Mutating a minibinder against a bacterial bAvd-like domain-containing protein

Target sequence: MKKQELPIIQKTYDLIKWYVPILNRLPRHHRFQLGDRMVSELYGLLESLIAVRYQQQKVPQLKALNVRLDLLRYQTRLLLDFELVSIDRYRYASEQINGVGIDLGGWLKQQLTLGS

Starting binder, 73 residues: DFFELLRSIRRSDYRFQLRLFERAMRRERDSGSDGPGAESILRSYRRALREYFESQQEVLDLEEEEYRRERRA

In silico complex, binder last:
């Protein structure tokens, strides 16, 4: 049976493809303080999601990833507040992040119900 | 109670995000014209944000059930 890429991994990969170029083009002073942090978070998110597949105990990592998504949402909010992205880009980023969050919640829910 | 605190934090975050987005939309409207497309965008975002919030509340309820079950064992 062929394994399909998990939707959450595909969503995160696609978010990175869209978001990282925008972050790399921020004005220099914002790039070093906020942009680089956000790029690190985005790559770390993908790496952690891939790694969760190989963990025996998935729940602790999935919970931690929810917190990291909250961080990414606040960082995205800062981009808007600093007028570094348009409202349309903010909307799109928020929708993609929340979509990843829904899938993450579903995965965590699946793991929590298996413990009954 | 720890789980009630988490629920409160997540609800506060949801409300904050909604207010922030609505402020940004007012700023965009004041600086230019927003047509039917802008209203549709706002509706879509509000729906997505609510779906996310409700998903997180459900997950938290399941985490609480797991915690209470384990404490009885």

The site was a helical surface of the target, running from Val59 to Thr113 and mixing charged, polar and hydrophobic side chains. All structures and binding outcomes here came from computation, and none from measurement. Each mutant was made from, and compared with, the best design so far, called the template. The first template was the starting binder, which could not be placed reliably on the target.

Mutant 1. E63M replaced a glutamate in the binder's second helix, which had no contacts to assign in the unplaced starting design. The modelled interface improved, and this mutant became the template. Binder Met63 lay against target Lys63 and Leu108, suggesting that a flexible nonpolar chain suited the leucine and the hydrocarbon stem of the lysine.

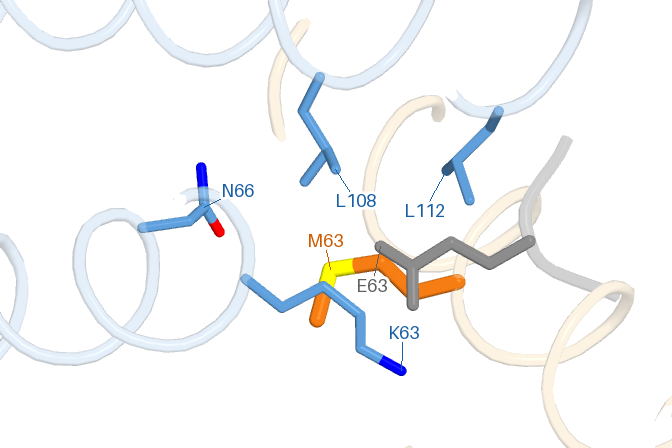
E63M near target Lys63, Asn66, Leu108 and Leu112, with the old side chain gray, the new one orange and target residues blue. Here and below, any dashes link polar atoms that lie close in one sampled model; a bond that most other predictions lack is treated as absent in the text.

Mutant 2. R10Q altered a first-helix arginine that lay against target Asp70, formed a salt bridge with it and hydrogen-bonded to target Asn66. The result was a large predicted loss. No reliable binding geometry remained, so this template may have depended on a charge pair that neutral glutamine could not supply.

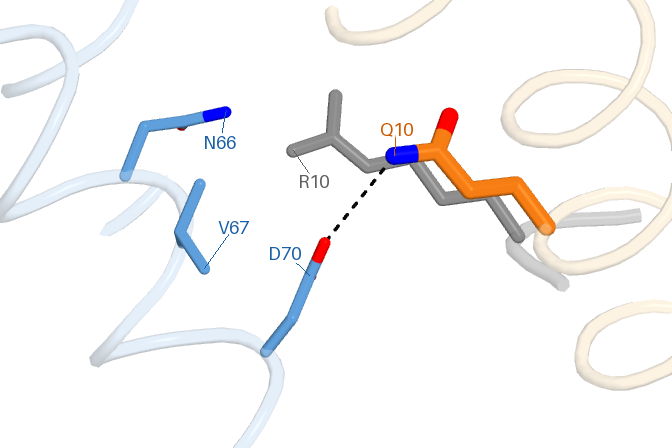
R10Q with target Asn66, Val67 and Asp70.

Mutant 3. M63D exchanged the methionine touching target Lys63 and Leu108 for aspartate. Predicted binding was sharply reduced. The binder's position became uncertain, as it had been with glutamate here. Despite the nearby lysine, nonpolar contact apparently mattered more than an opposite charge.

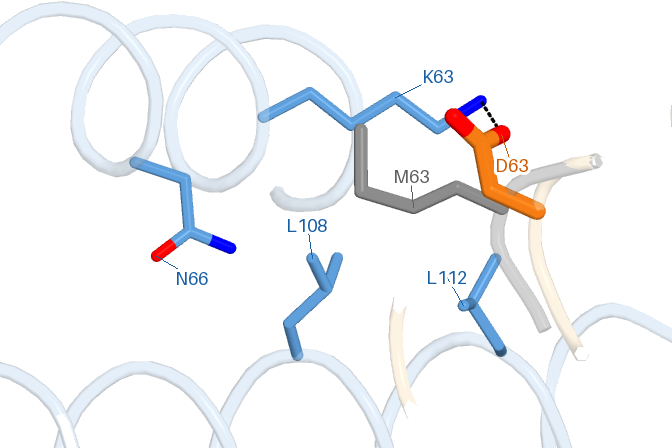
M63D with target Lys63, Asn66, Leu108 and Leu112.

Mutant 4. Q17S shortened a first-helix side chain that rested on target Tyr90. This was computed to be strongly unfavorable. The mutant had no dependable placement, perhaps because serine was too short to reach the ring.

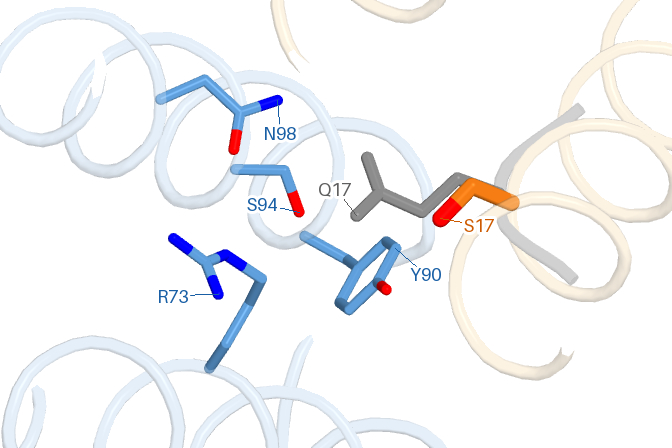
Q17S with target Arg73, Tyr90, Ser94 and Asn98.

Mutant 5. E58W put tryptophan in place of a second-helix glutamate that was salt-bridged to target Lys109. The modelled interface deteriorated severely. With the binder no longer convincingly placed, the cause was unclear: the bulky ring, the missing charge or a fragile template could each have contributed.

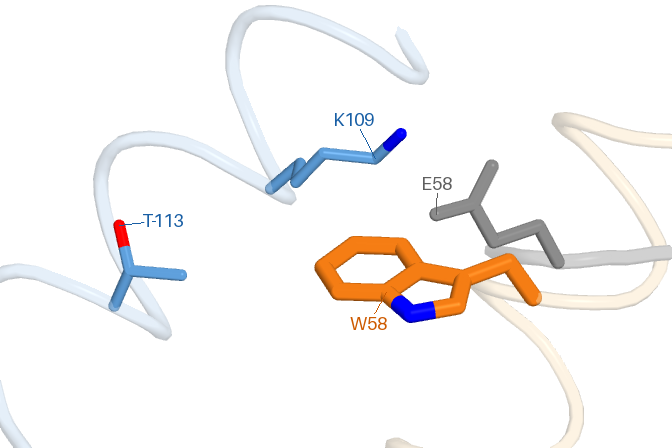
E58W with target Lys109 and Thr113.

Mutant 6. Q56E+E66H changed two second-helix residues. Gln56 had hydrogen-bonded to target Asn66 and the backbone of Gly101, while Glu66 had paired with target Lys63 and touched Leu112. Together the mutations were predicted to be highly damaging, and the arrangement of the complex became uncertain. Glutamate lacks glutamine's hydrogen-bond donor and histidine lacks glutamate's negative charge, but their effects could not be separated.

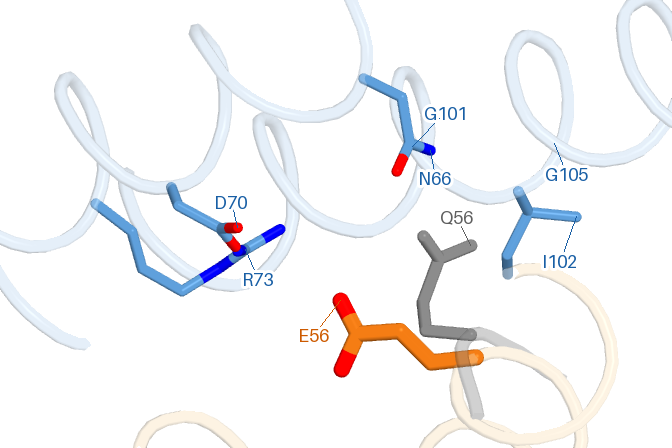
Q56E, with the mutant overlaid on the template's pose, beside target Asn66, Asp70, Arg73, Gly101, Ile102 and Gly105.

Mutant 7. E66Y changed binder Glu66 alone, the residue contacting target Lys63 and Leu112. A large predicted loss followed. No trustworthy pose emerged. Both mutants at this position had traded an acid for a ring, consistent with a need for the salt bridge or a poor fit for rings.

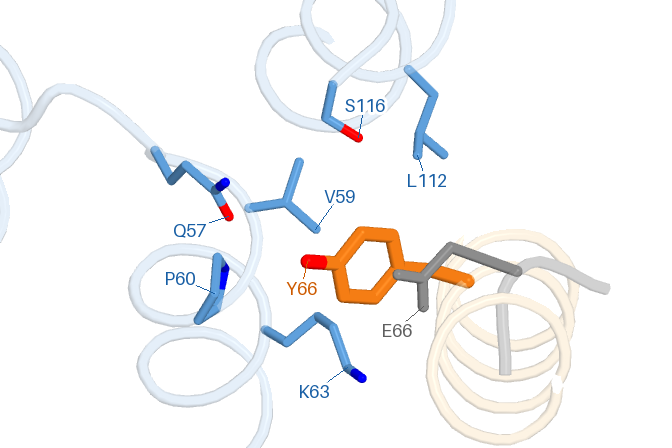
E66Y with target Gln57, Val59, Pro60, Lys63, Leu112 and Ser116.

Mutant 8. F replaced E in the mutation E58F, again removing the binder's salt bridge to target Lys109. Predicted binding fell steeply. As with tryptophan, the binder could not be located with confidence, suggesting that this template accommodated aromatic side chains poorly here.

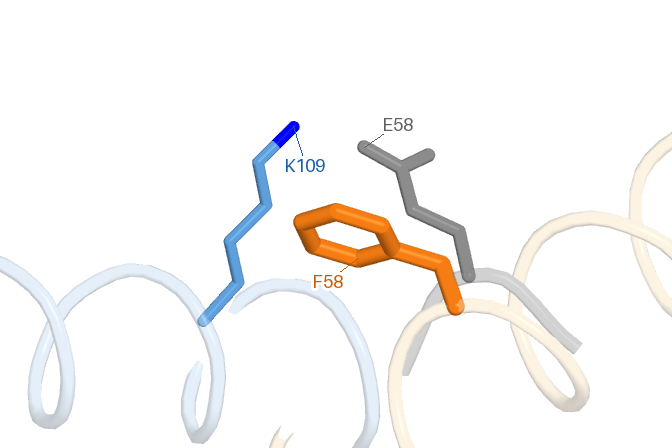
E58F with target Lys109.

Mutant 9. A24L+I41K changed one residue in each helix, neither of which had touched the target consistently. The pair gave a predicted gain and was carried forward. Leu24 settled against target Ile87 and Arg91, whereas Lys41 only grazed Glu95. Binder Arg23 also reached Ile87, and Arg27 formed a salt bridge with target Asp88. Added hydrophobic contact was a plausible explanation, although neither mutation was tested alone.

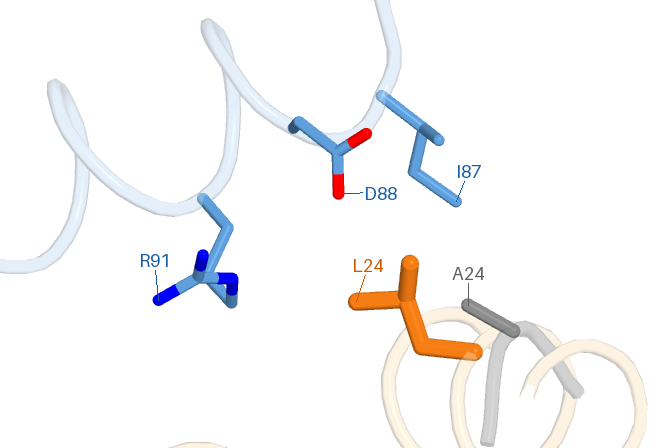
A24L with target Ile87, Asp88 and Arg91.

Mutant 10. A48N enlarged a second-helix alanine that had made no persistent contact. It was predicted to be advantageous and joined the template. Asn48 lay against target Glu95 and hydrogen-bonded to its backbone and to Asn98, probably supplying the polar partner these groups needed. The first helix's contacts shifted too. Asp13 met target Arg73, Gln17 bonded to Asn98, and Leu20 exchanged target Leu80 for Arg91, while Arg10 lost its bond to Asn66 and its packing against Asp70.

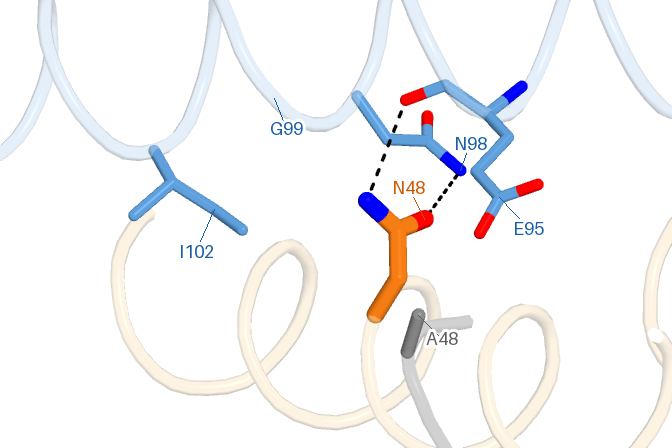
A48N with target Glu95, Asn98, Gly99 and Ile102.

Mutant 11. R10V removed the arginine that still formed a salt bridge with target Asp70. Predicted binding was essentially unchanged, and the template was kept. Val10 made no lasting contact, and binder Leu20 lost touch with target Arg91. Given the earlier result with glutamine, the contacts added since then may have made Arg10 dispensable.

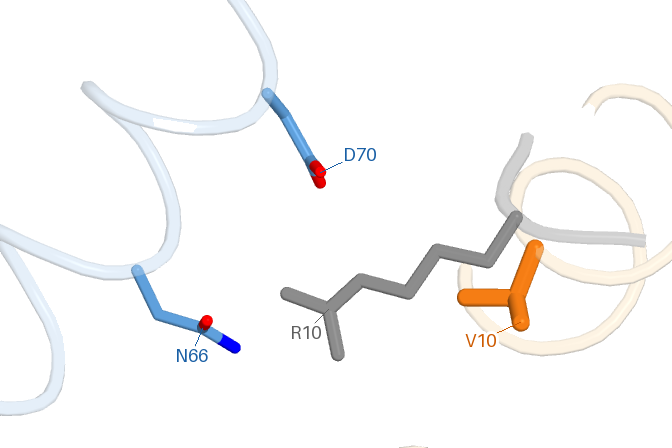
R10V with target Asn66 and Asp70.

Mutant 12. L20V trimmed a first-helix leucine that sat against target Ile87, Tyr90 and Arg91. The modelled interface improved, making this the new template. Val20 kept only Ile87 and Tyr90, but binder Arg10 gained hydrogen bonds to the side chain and backbone of target Asn66 and regained its packing against Asp70. The smaller side chain may have let the helix seat better along its length.

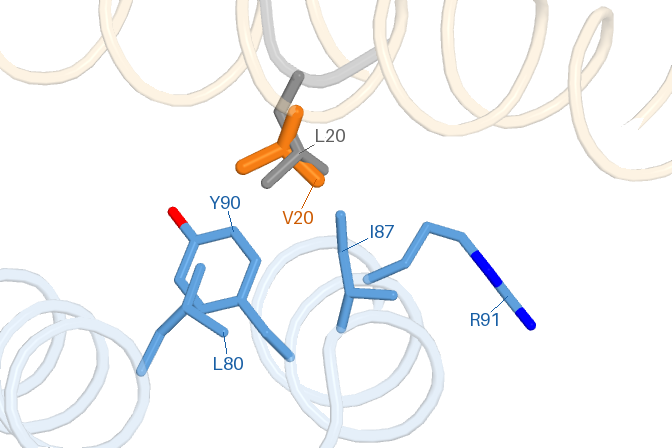
L20V with target Leu80, Ile87, Tyr90 and Arg91.

Mutant 13. Y52K replaced a second-helix tyrosine that hydrogen-bonded to target Arg73 and nestled among Arg73, Asn98, Gly101 and Ile102. It was computed to be unfavorable. Lys52 still touched Asn98 and Ile102 but brought a positive charge near Arg73. Binder Asn48 lost its bond to the target Glu95 backbone, and Gln56 its bond to target Asn66. Repulsion and the loss of the ring's broad surface probably both contributed.

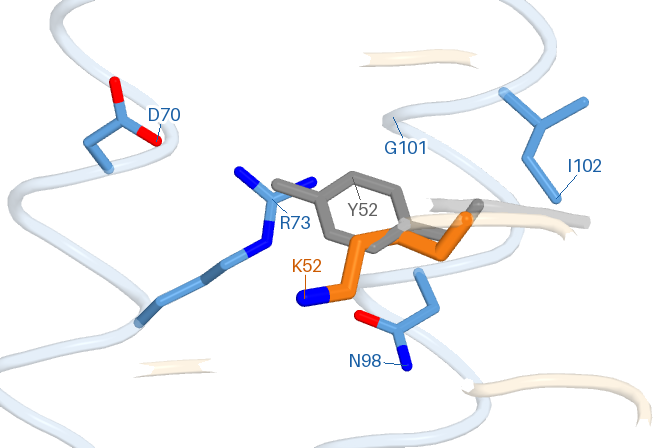
Y52K with target Asp70, Arg73, Asn98, Gly101 and Ile102.

Mutant 14. A38N changed a second-helix alanine that had no regular partner on the target. It was predicted to be tolerated, with no benefit, and was not retained. Asn38 found no partner either, as expected for a position outside the interface.

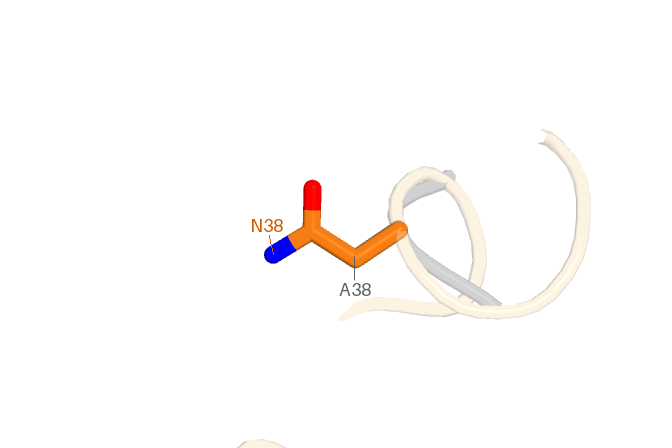
A38N, with no target residue close enough to be drawn.

Mutant 15. G35T+L49I altered a loop glycine that stayed clear of the target and a second-helix leucine that just brushed target Asn98. The modelled interface was about as good as before, so the template stood. Thr35 remained out of contact and Ile49 was equally marginal, which probably explained the small effect, although binder Gln17 no longer rested on target Tyr90.

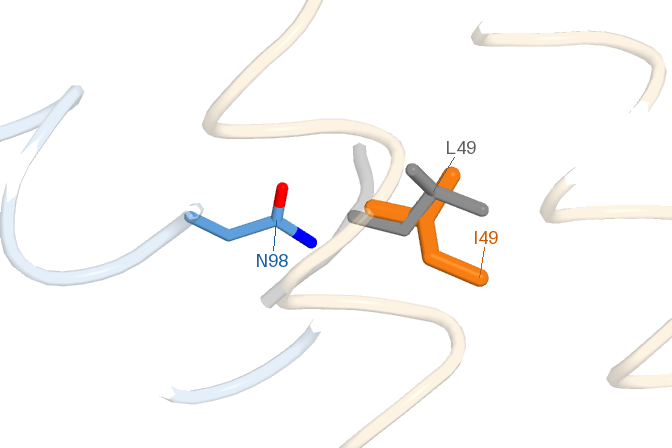
L49I with target Asn98.

Mutant 16. S12E replaced a first-helix serine that hydrogen-bonded to target Arg77. There was no clear predicted gain or loss, and the mutation was set aside. Despite its opposite charge, Glu12 only skimmed the arginine and formed no salt bridge. Binder Phe16 lost contact with target Asp81, and Tyr45 its bond to Ser94, apparently at little cost.

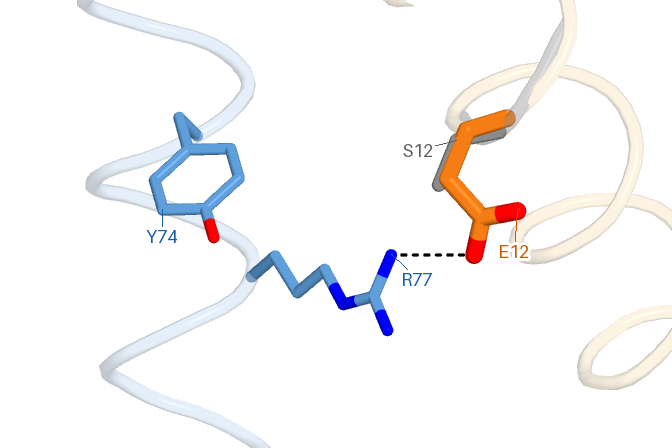
S12E with target Tyr74 and Arg77.

Mutant 17. Q17N shortened the glutamine that lay against target Tyr90 and hydrogen-bonded to Asn98. Predicted binding stayed level, as did the choice of template. Asn17 still touched Tyr90 and now hydrogen-bonded to it and to Ser94, while binder Ser12 lost its bond to target Arg77 and Asp13 its packing against Arg73. The new bonds may have offset those losses. Unlike serine in the earlier template, asparagine kept an amide that reached the ring.

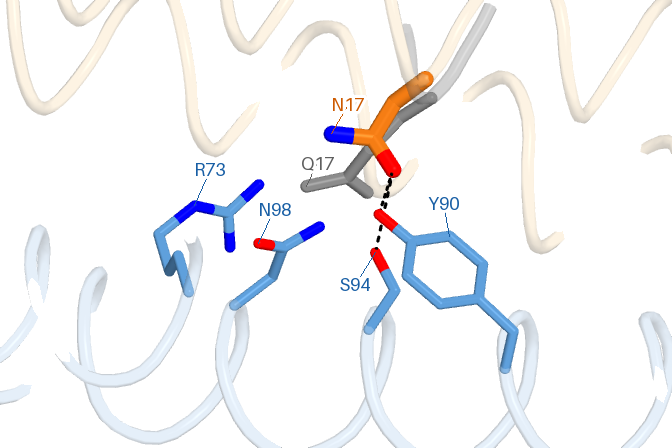
Q17N with target Arg73, Tyr90, Ser94 and Asn98.

Mutant 18. E58P put proline in place of the glutamate paired with target Lys109. The mutation was computed to be neutral and was not adopted. Pro58 scarcely reached the lysine. Binder Leu62 gained target Leu112 and Gln17 gained Ser94, while Val59 lost Lys109 and Gln56 lost its bond to Asn66. The salt bridge thus appeared unnecessary in this template, so the earlier aromatic losses may have reflected bulk or a less secure interface. The contacts did not explain why a helix tolerated proline.

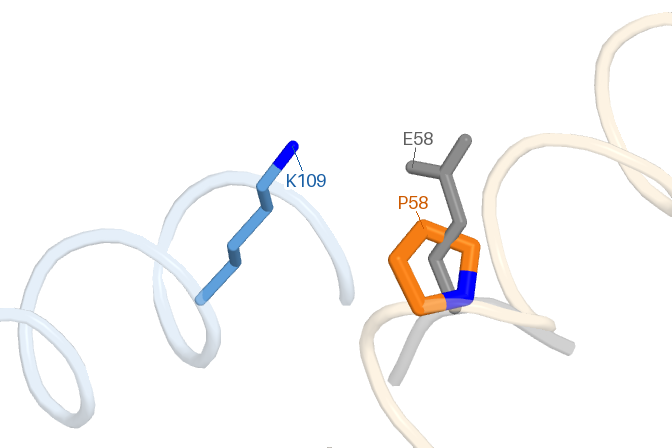
E58P with target Lys109.

Mutant 19. R10Y+E51I replaced Arg10, which engaged target Asn66 and Asp70 but sat near the positive Arg73, and Glu51, which touched target Ile102. Predicted binding was about the same, and the template was retained. Tyr10 lay against Asp70 and hydrogen-bonded to it, and Ile51 kept the Ile102 contact. Among other shifts, binder Ser55 bonded to target Lys109, while Phe16 lost Asp81 and Gln17 lost Tyr90. Gains and losses may have balanced.

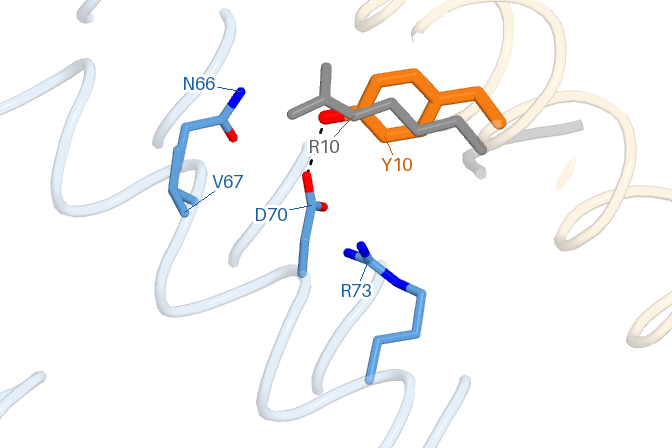
R10Y with target Asn66, Val67, Asp70 and Arg73.

The best design overall was mutant 12, carrying L20V+A24L+I41K+A48N+E63M. It had a confidently modelled interface and a large predicted gain over the start.

Final sequence: DFFELLRSIRRSDYRFQLRVFERLMRRERDSGSDGPGAESKLRSYRRNLREYFESQQEVLDLMEEEYRRERRA

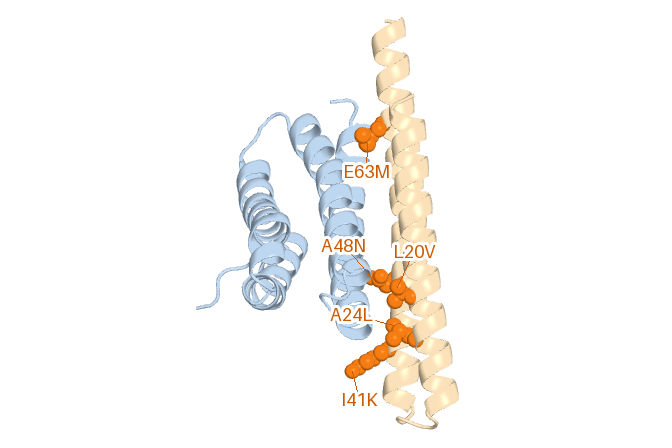
The final complex, with the target pale blue, the binder pale orange and side chains that differ from the start shown as orange spheres.

Against this target, the predictions favored two helices with nonpolar contacts toward both ends of the site and hydrogen bonds between them. On the first helix, binder Phe16, Val20 and Leu24 covered the patch around target Leu80, Ile87, Tyr90 and Arg91. Valine did better than leucine at position 20, and Leu24 entered only together with Lys41. Position 17 accepted either amide beside target Tyr90. Asp13 and Arg27 paired with target Arg73 and Asp88, although neither was mutated.

On the second helix, the predictions favored asparagine at 48 for target Glu95 and Asn98, tyrosine at 52 between target Arg73 and Ile102, and methionine at 63 against target Lys63. Glu66 was best kept for its salt bridge to that lysine. Gln56 bonded to target Asn66 and Gly101 but was never changed alone, and Val59 and Leu62 supplied untested packing around target Lys109.

The choices to avoid, by these predictions, were an acid at 63, lysine at 52 and, at least in the early template, glutamine at 10, serine at 17 and aromatic rings at 58 or 66. Once the interface had broadened, the salt bridges from positions 10 and 58 could each be given up, and the changes tried at 12, 35, 38, 49 and 51 made little predicted difference.